The surface that this binder covers on the bacterial E2 family protein E is a patch of mostly nonpolar side chains, contributed by several strands and a neighbouring helix. Loops around it offer prolines, polar side chains and exposed backbone. The binder is a 66-residue miniprotein of three helices. All structures and outcomes here are computed rather than measured, with effects on binding predicted from modelled interfaces.

Target sequence: MEYLNAKAPGHQVTTEGGVICVLVPSYPLPKGFDREDCDLLVRLAPGYPDVPPDMWWFDPPVRRIDGVVIPATESREGHLGRQWQRWSRHFTAGQWRSGIDSLQSYFALIRNELLKAAPGAS

Starting binder sequence: SLSPEERLRRAASRQMRRFLRDGPKGEDRETAEILANVYRALAAEAGLEREVREFRREVRRLLREQ

In the starting model, the binder's second helix lies across the target's Val13, Val22 and Phe107, while its first helix reaches the loops bearing the target's Pro46 and Ser102. Each variant is compared with its parent, the best design up to that point.

The Leu35Tyr edit is predicted to loosen the binder's hold on the target. In the parent, Leu35 on the second helix rests against the target's Gln104 and Phe107. The variant cannot be placed reliably on the target, so its contacts are unknown, but a rigid ring with a polar tip may fit poorly in a space that suits leucine. The parent is kept.

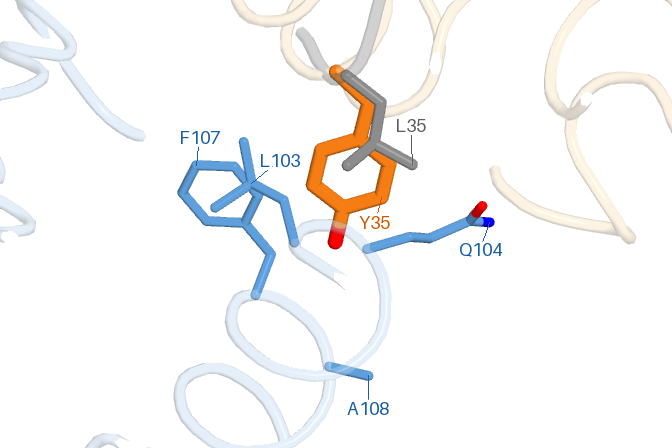
Leu35Tyr, with the old side chain in gray, the new one in orange, and the target's Leu103, Gln104, Phe107 and Ala108 in blue. Throughout, dashed lines are the polar contacts of just the one model drawn; some don't hold up in repeat predictions, and the text doesn't count them.

According to the prediction, the Ala41Ser variant binds worse than the parent. Ala41, farther along the second helix, sets its methyl group against the target's Val13. No dependable arrangement emerges with serine, whose short hydroxyl-bearing side chain may give up water without reaching a hydrogen-bonding partner. The edit is dropped.

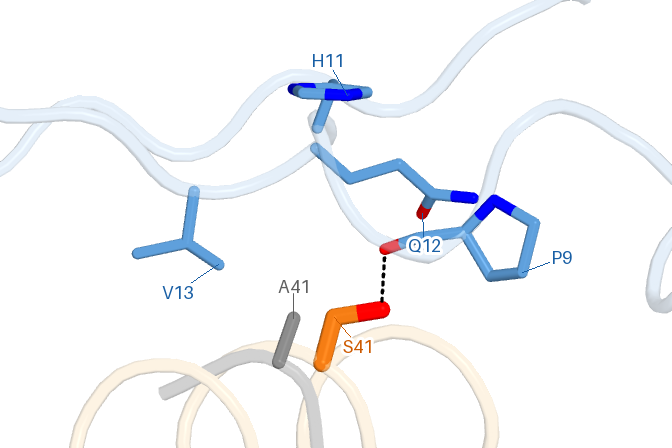
Ala41Ser beside the target's Pro9, His11, Gln12 and Val13.

The Val38Leu variant shows reduced predicted binding. The binder's Val38 sits in the middle of the second helix, among the target's His11, Val22 and Phe107. Leucine is also nonpolar, but it is longer and branches farther from the backbone. Its placement is uncertain, so a mismatch of shape is only an inference. Valine stays.

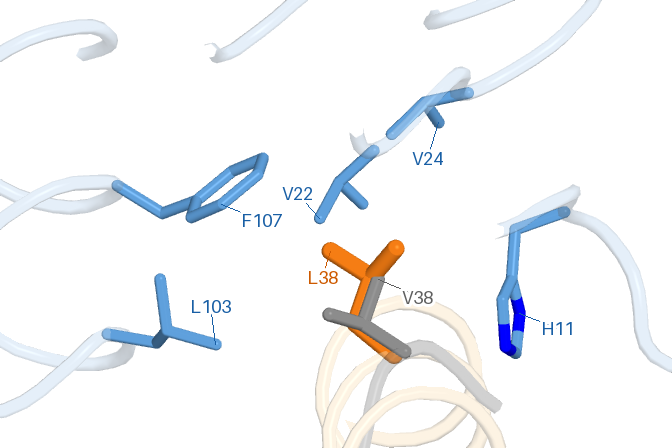
Val38Leu among the target's His11, Val22, Val24 and Phe107.

In a word, the prediction for Tyr39Gln is worse. The binder's Tyr39 does two jobs from the second helix, lying against the target's Leu103 and hydrogen bonding to the backbone of its Gln104. Glutamine can form hydrogen bonds but lacks the broad aromatic face, which may be the cost, although the model leaves its position unresolved. Tyrosine is retained.

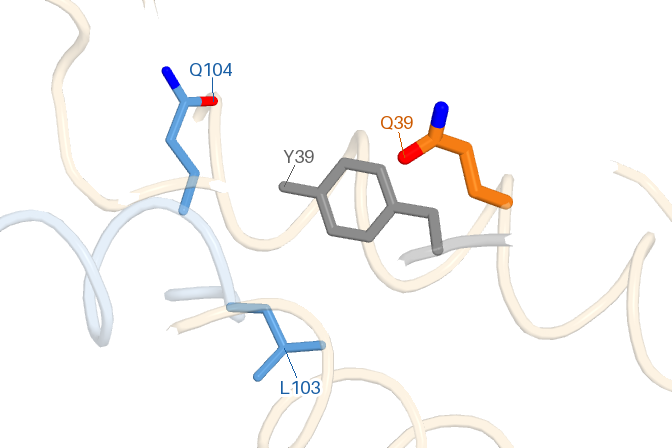
Tyr39Gln, laid onto the parent's pose, with the target's Leu103 and Gln104.

With Arg7Trp/Leu35Asn/Val38Ile, the expected hold is looser. In the parent, Arg7 on the first helix hydrogen bonds to the backbone of the target's Pro46, while the binder's Leu35 and Val38 share the target's Phe107. The edits remove a flexible charged donor, make one nonpolar contact polar and enlarge another. No trustworthy structure results, and no single edit can be blamed. None is kept.

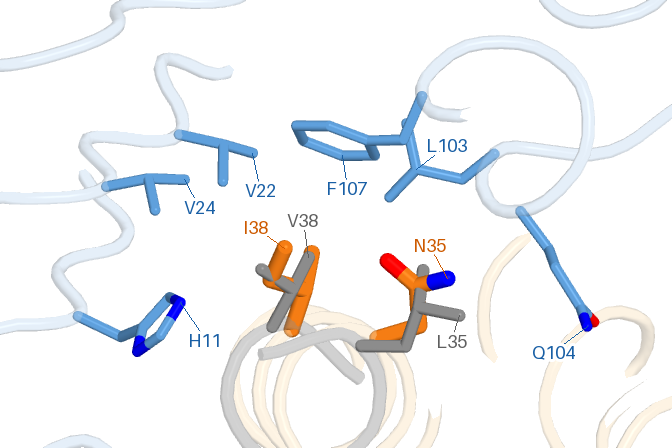
Val38Ile and Leu35Asn with the target's His11, Val22, Gln104 and Phe107.

The Arg18Lys variant is predicted to bind about as well as the parent. Arg18, on the first helix, hydrogen bonds to the backbone of the target's Ile100 and leans on its Ser102. Lysine preserves the positive charge and much of the reach, which may suffice, but the model is too uncertain to show whether those contacts survive. Arginine remains.

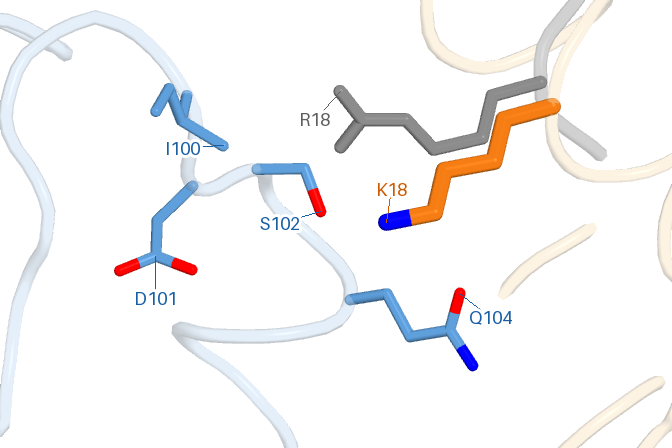
Arg18Lys near the target's Ile100, Asp101, Ser102 and Gln104.

Val38Ile on its own shows reduced binding in the calculation. Isoleucine keeps valine's branching and adds just one carbon where the binder meets the target's His11, Val22 and Phe107. Its own contacts are undetermined, but together with the leucine result this suggests a site with little spare room. The parent is unchanged.

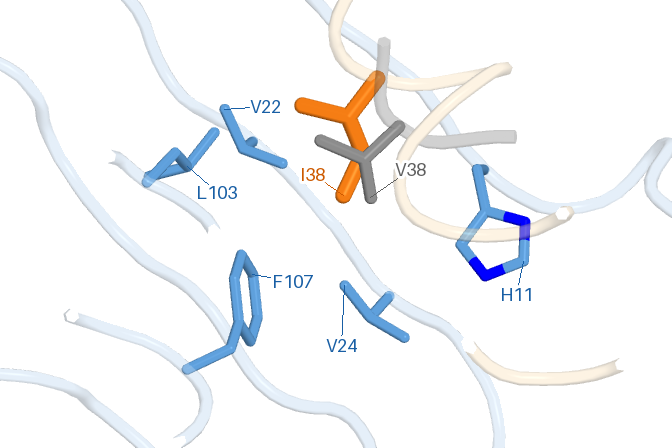
Val38Ile among the target's His11, Val22, Leu103 and Phe107.

The computed verdict on Glu27His/Val38Ala/Ala41Ser is worse. The binder's Glu27, in the loop after the first helix, hydrogen bonds to the target's Gln104, and histidine may not reproduce that geometry. Alanine at binder position 38 would fill less of the space by the target's Val22 and Phe107. The variant has no settled pose, and since Ala41Ser is unfavorable alone, the other edits cannot be judged. All are set aside.

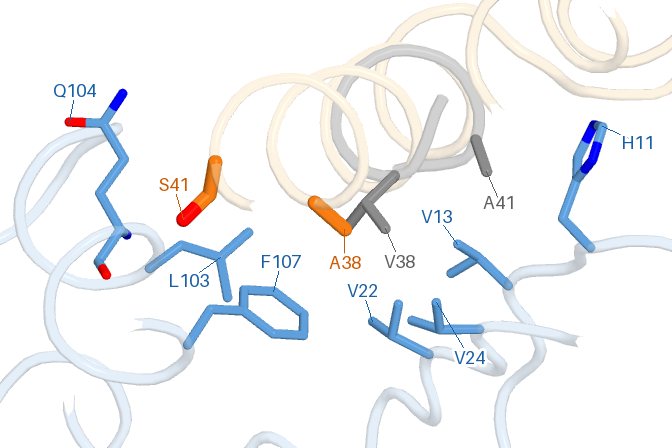
Val38Ala and Ala41Ser with the target's His11, Val13, Val22 and Phe107.

Gln15Tyr/Tyr39Leu/Leu42Asp loosens the modelled hold. In the parent, Gln15 on the first helix contacts the target's Ser102, and Leu42 on the second grazes the target's Val13, Ile20 and Leu44. Aspartate would bring a charge to that nonpolar patch, while leucine at binder position 39 cannot make tyrosine's hydrogen bond. Either could matter, as could the new ring at position 15, but the variant's contacts are unresolved. The parent stands.

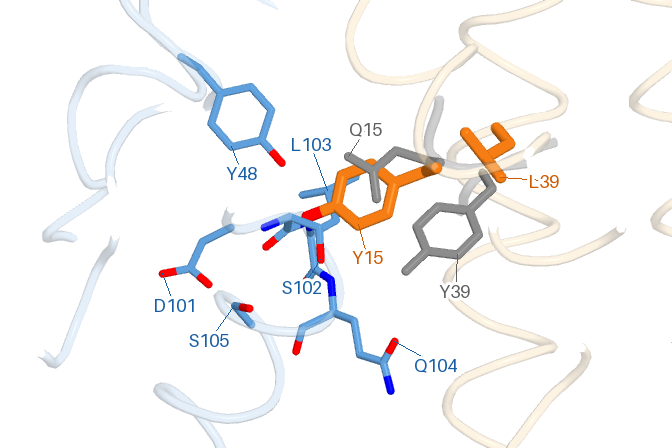
Gln15Tyr and Tyr39Leu, laid onto the parent's pose, with the target's Tyr48, Ser102, Leu103 and Gln104.

By the prediction, Ile34Val/Val38Leu/Ala46Phe binds worse than the parent. These second-helix edits shorten Ile34, which touches the target's Pro28, and put a large ring at binder position 46, which has no consistent target contact. The complex is not reliably modelled, and Val38Leu, unfavorable by itself, could account for the result. None carries forward.

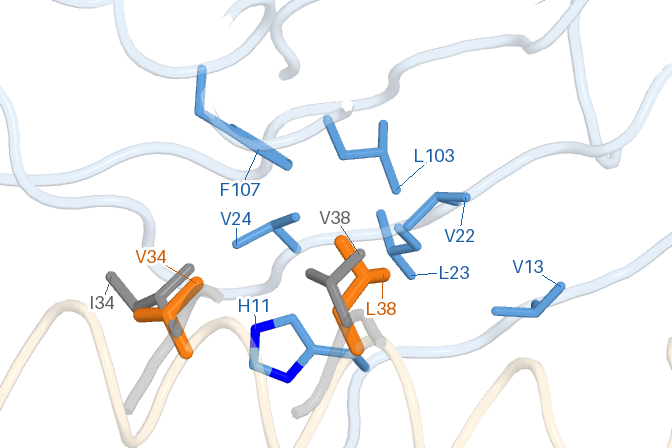
Val38Leu and Ile34Val, laid onto the parent's pose, with the target's His11, Val22, Val24 and Phe107.

The Gln15Asn/Ile34His/Leu42Trp variant shows reduced predicted binding. It shortens the amide beside the target's Ser102, brings a polar ring toward its Pro28, and places the largest side chain where leucine lightly meets its Val13, Ile20 and Leu44. Crowding by tryptophan is plausible, but with several edits and no clear structure the cause remains open. The variant is discarded.

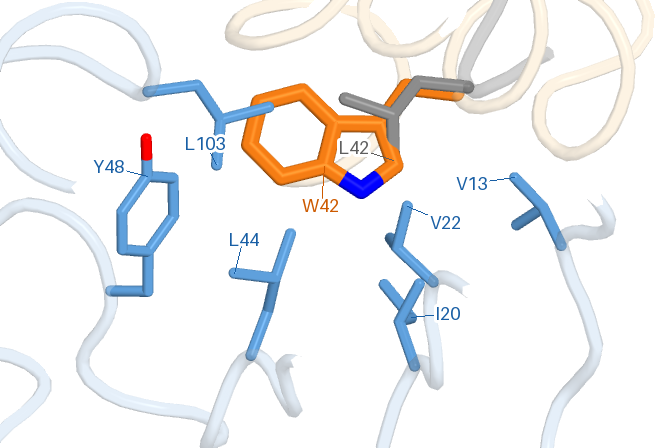
Leu42Trp, laid onto the parent's pose, with the target's Val13, Ile20, Val22 and Leu44.

Summed up in a word, Leu8Phe/Lys25Arg/Ala41Ile is predicted to be worse. On the parent's first helix, Leu8 meets the target's Ile20, whereas Lys25 has no lasting partner on the target. Phenylalanine adds bulk at the former contact, and isoleucine adds branching close to the backbone opposite the target's Val13. Either might hinder a close approach, though no firm geometry confirms this. The parent is retained.

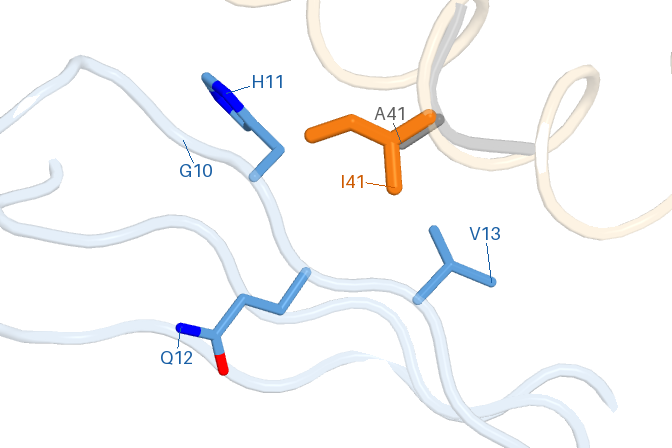
Ala41Ile, laid onto the parent's pose, with the target's Gly10, His11, Gln12 and Val13.

The Gln15Asp edit makes the predicted hold far tighter. Where glutamine rests against the target's Ser102, the shorter aspartate only brushes that residue and the target's Tyr48. The gains lie elsewhere on the first helix: the binder's Pro4 meets the target's Pro46, and the binder's Arg7 lies against the target's Gly47 and forms a salt bridge with its Asp50. The binder's Tyr39 loses contact with the target's Leu103. Aspartate may therefore act indirectly, by letting the helix settle against this target loop. This variant becomes the parent.

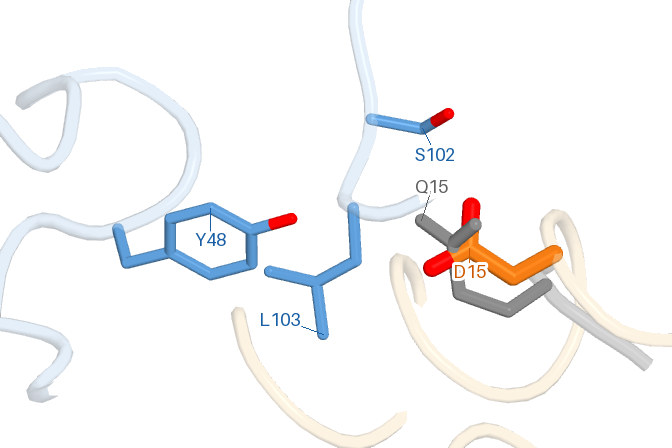
Gln15Asp beside the target's Tyr48, Ser102 and Leu103.

According to the prediction, Ala41Asn binds better than this parent. Asparagine touches the target's Val13 just as alanine does, so the contacts do not explain the gain. Given the serine result, polarity alone cannot be decisive, and the longer amide may reach polar groups that a hydroxyl cannot. Asn41 is carried forward with Asp15.

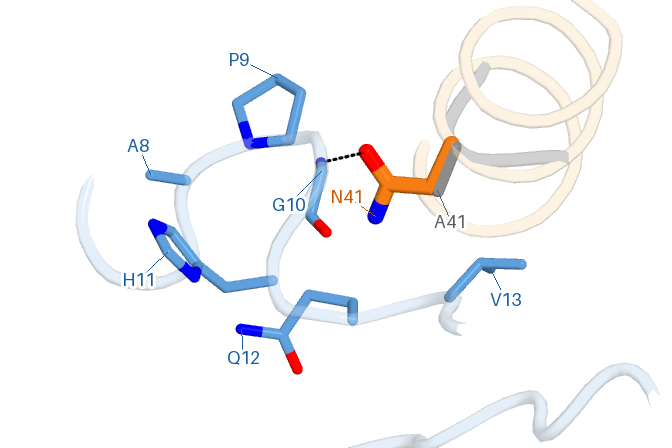
Ala41Asn with the target's Pro9, His11, Gln12 and Val13.

The Leu8Ala/Tyr39Phe/Asn41Gln variant shows greatly reduced predicted binding. It trims the side chain that meets the target's Ile20, removes the hydroxyl that bonds to the backbone of its Gln104, and lengthens the amide beside its Val13. Weakening both helices' contacts at once could explain the size of the loss, but the variant has no reliable placement and the edits cannot be separated. All are dropped.

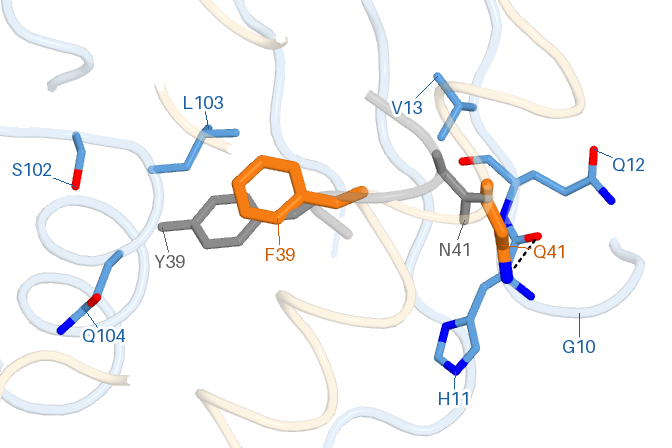
Asn41Gln and Tyr39Phe with the target's Gln12, Val13, Ser102 and Gln104.

The computed verdict on Asp15Ala is far worse. The binder shifts, and alanine skims the target's Leu103 and Gln104 instead of its Tyr48 and Ser102. The binder's Tyr39 regains the target's Leu103, but the binder's Pro4 and Arg7 lose their contacts with the target's Pro46, Gly47 and Asp50. This reversal suggests that shortening glutamine is not enough, and that aspartate's charge or shape helps seat the first helix. Aspartate stays.

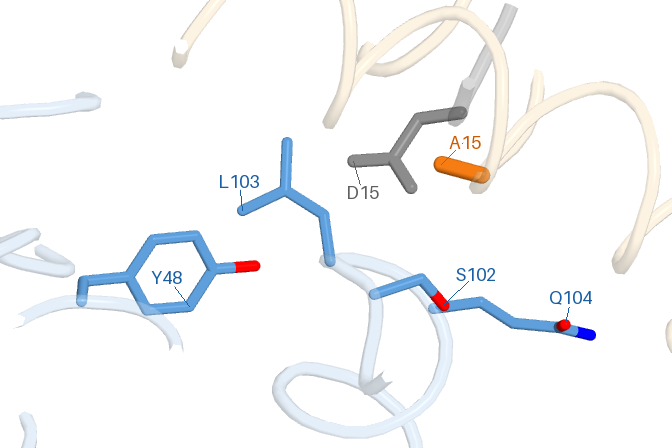
Asp15Ala with the target's Tyr48, Ser102, Leu103 and Gln104.

With Pro24Ile/Glu45Phe/Arg56Met, the expected hold is tighter. The parent's Glu45, on the second helix, touches the target's Val13 and Thr14 and hydrogen bonds to its Thr15. Phenylalanine gives up that bond but keeps the packing and extends it to the target's nonpolar Ile20. On the third helix, Met56 reaches the target's Leu4, where arginine has no steady contact. Binder position 24, on the first helix, has no regular target partner with either residue, though replacing proline may alter the local backbone.

Elsewhere, the binder's Arg7 gains the target's Tyr48 and Pro49, and the binder's Phe19 meets the target's Gln104, while the binder's Val38 and Asn41 part from the target's Val22 and Val13, respectively. Broader nonpolar contact is a plausible cause, but the credit belongs to the edits together, and all are kept.

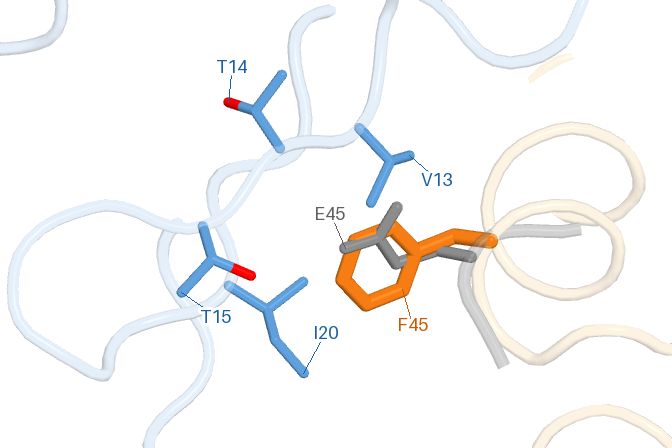
Glu45Phe with the target's Val13, Thr14, Thr15 and Ile20.

The best design of the series is thus Gln15Asp/Pro24Ile/Ala41Asn/Glu45Phe/Arg56Met. It is predicted to bind far better than the start, and its interface is modelled with confidence.

Final binder sequence: SLSPEERLRRAASRDMRRFLRDGIKGEDRETAEILANVYRNLAAFAGLEREVREFMREVRRLLREQ

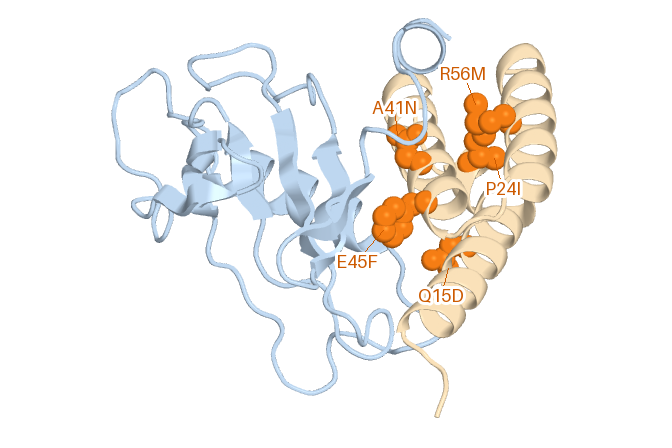
The whole final complex, with the target in pale blue, the binder in pale orange and the side chains that differ from the start as orange spheres.

Against this target, the predictions favor a first helix seated along the target loop from Pro46 to Asp50. The binder's Pro4, Arg7 and Ala11 make that contact, with arginine supplying both packing and a salt bridge, while its Leu8 covers the target's Ile20. Aspartate at binder position 15 is strongly preferred to glutamine or alanine, despite touching little itself. At position 18, arginine and lysine fare about equally.

On the second helix, the predictions favor leucine at 35 and valine at 38 against the target's Phe107. They prefer tyrosine at 39, which in the final model hydrogen bonds to the target's Ser102 and Gln104 backbone, and asparagine at 41, which there meets the target's Pro9 and bonds to its Gln12. Phenylalanine at binder position 45 and methionine at 56 on the third helix extend the nonpolar contact, though they are supported only as a set with Ile24. The edits to avoid are tyrosine at 35, leucine or isoleucine at 38, glutamine at 39 and serine at 41. Charge or great bulk at 42 is also suspect, but is seen only alongside other edits.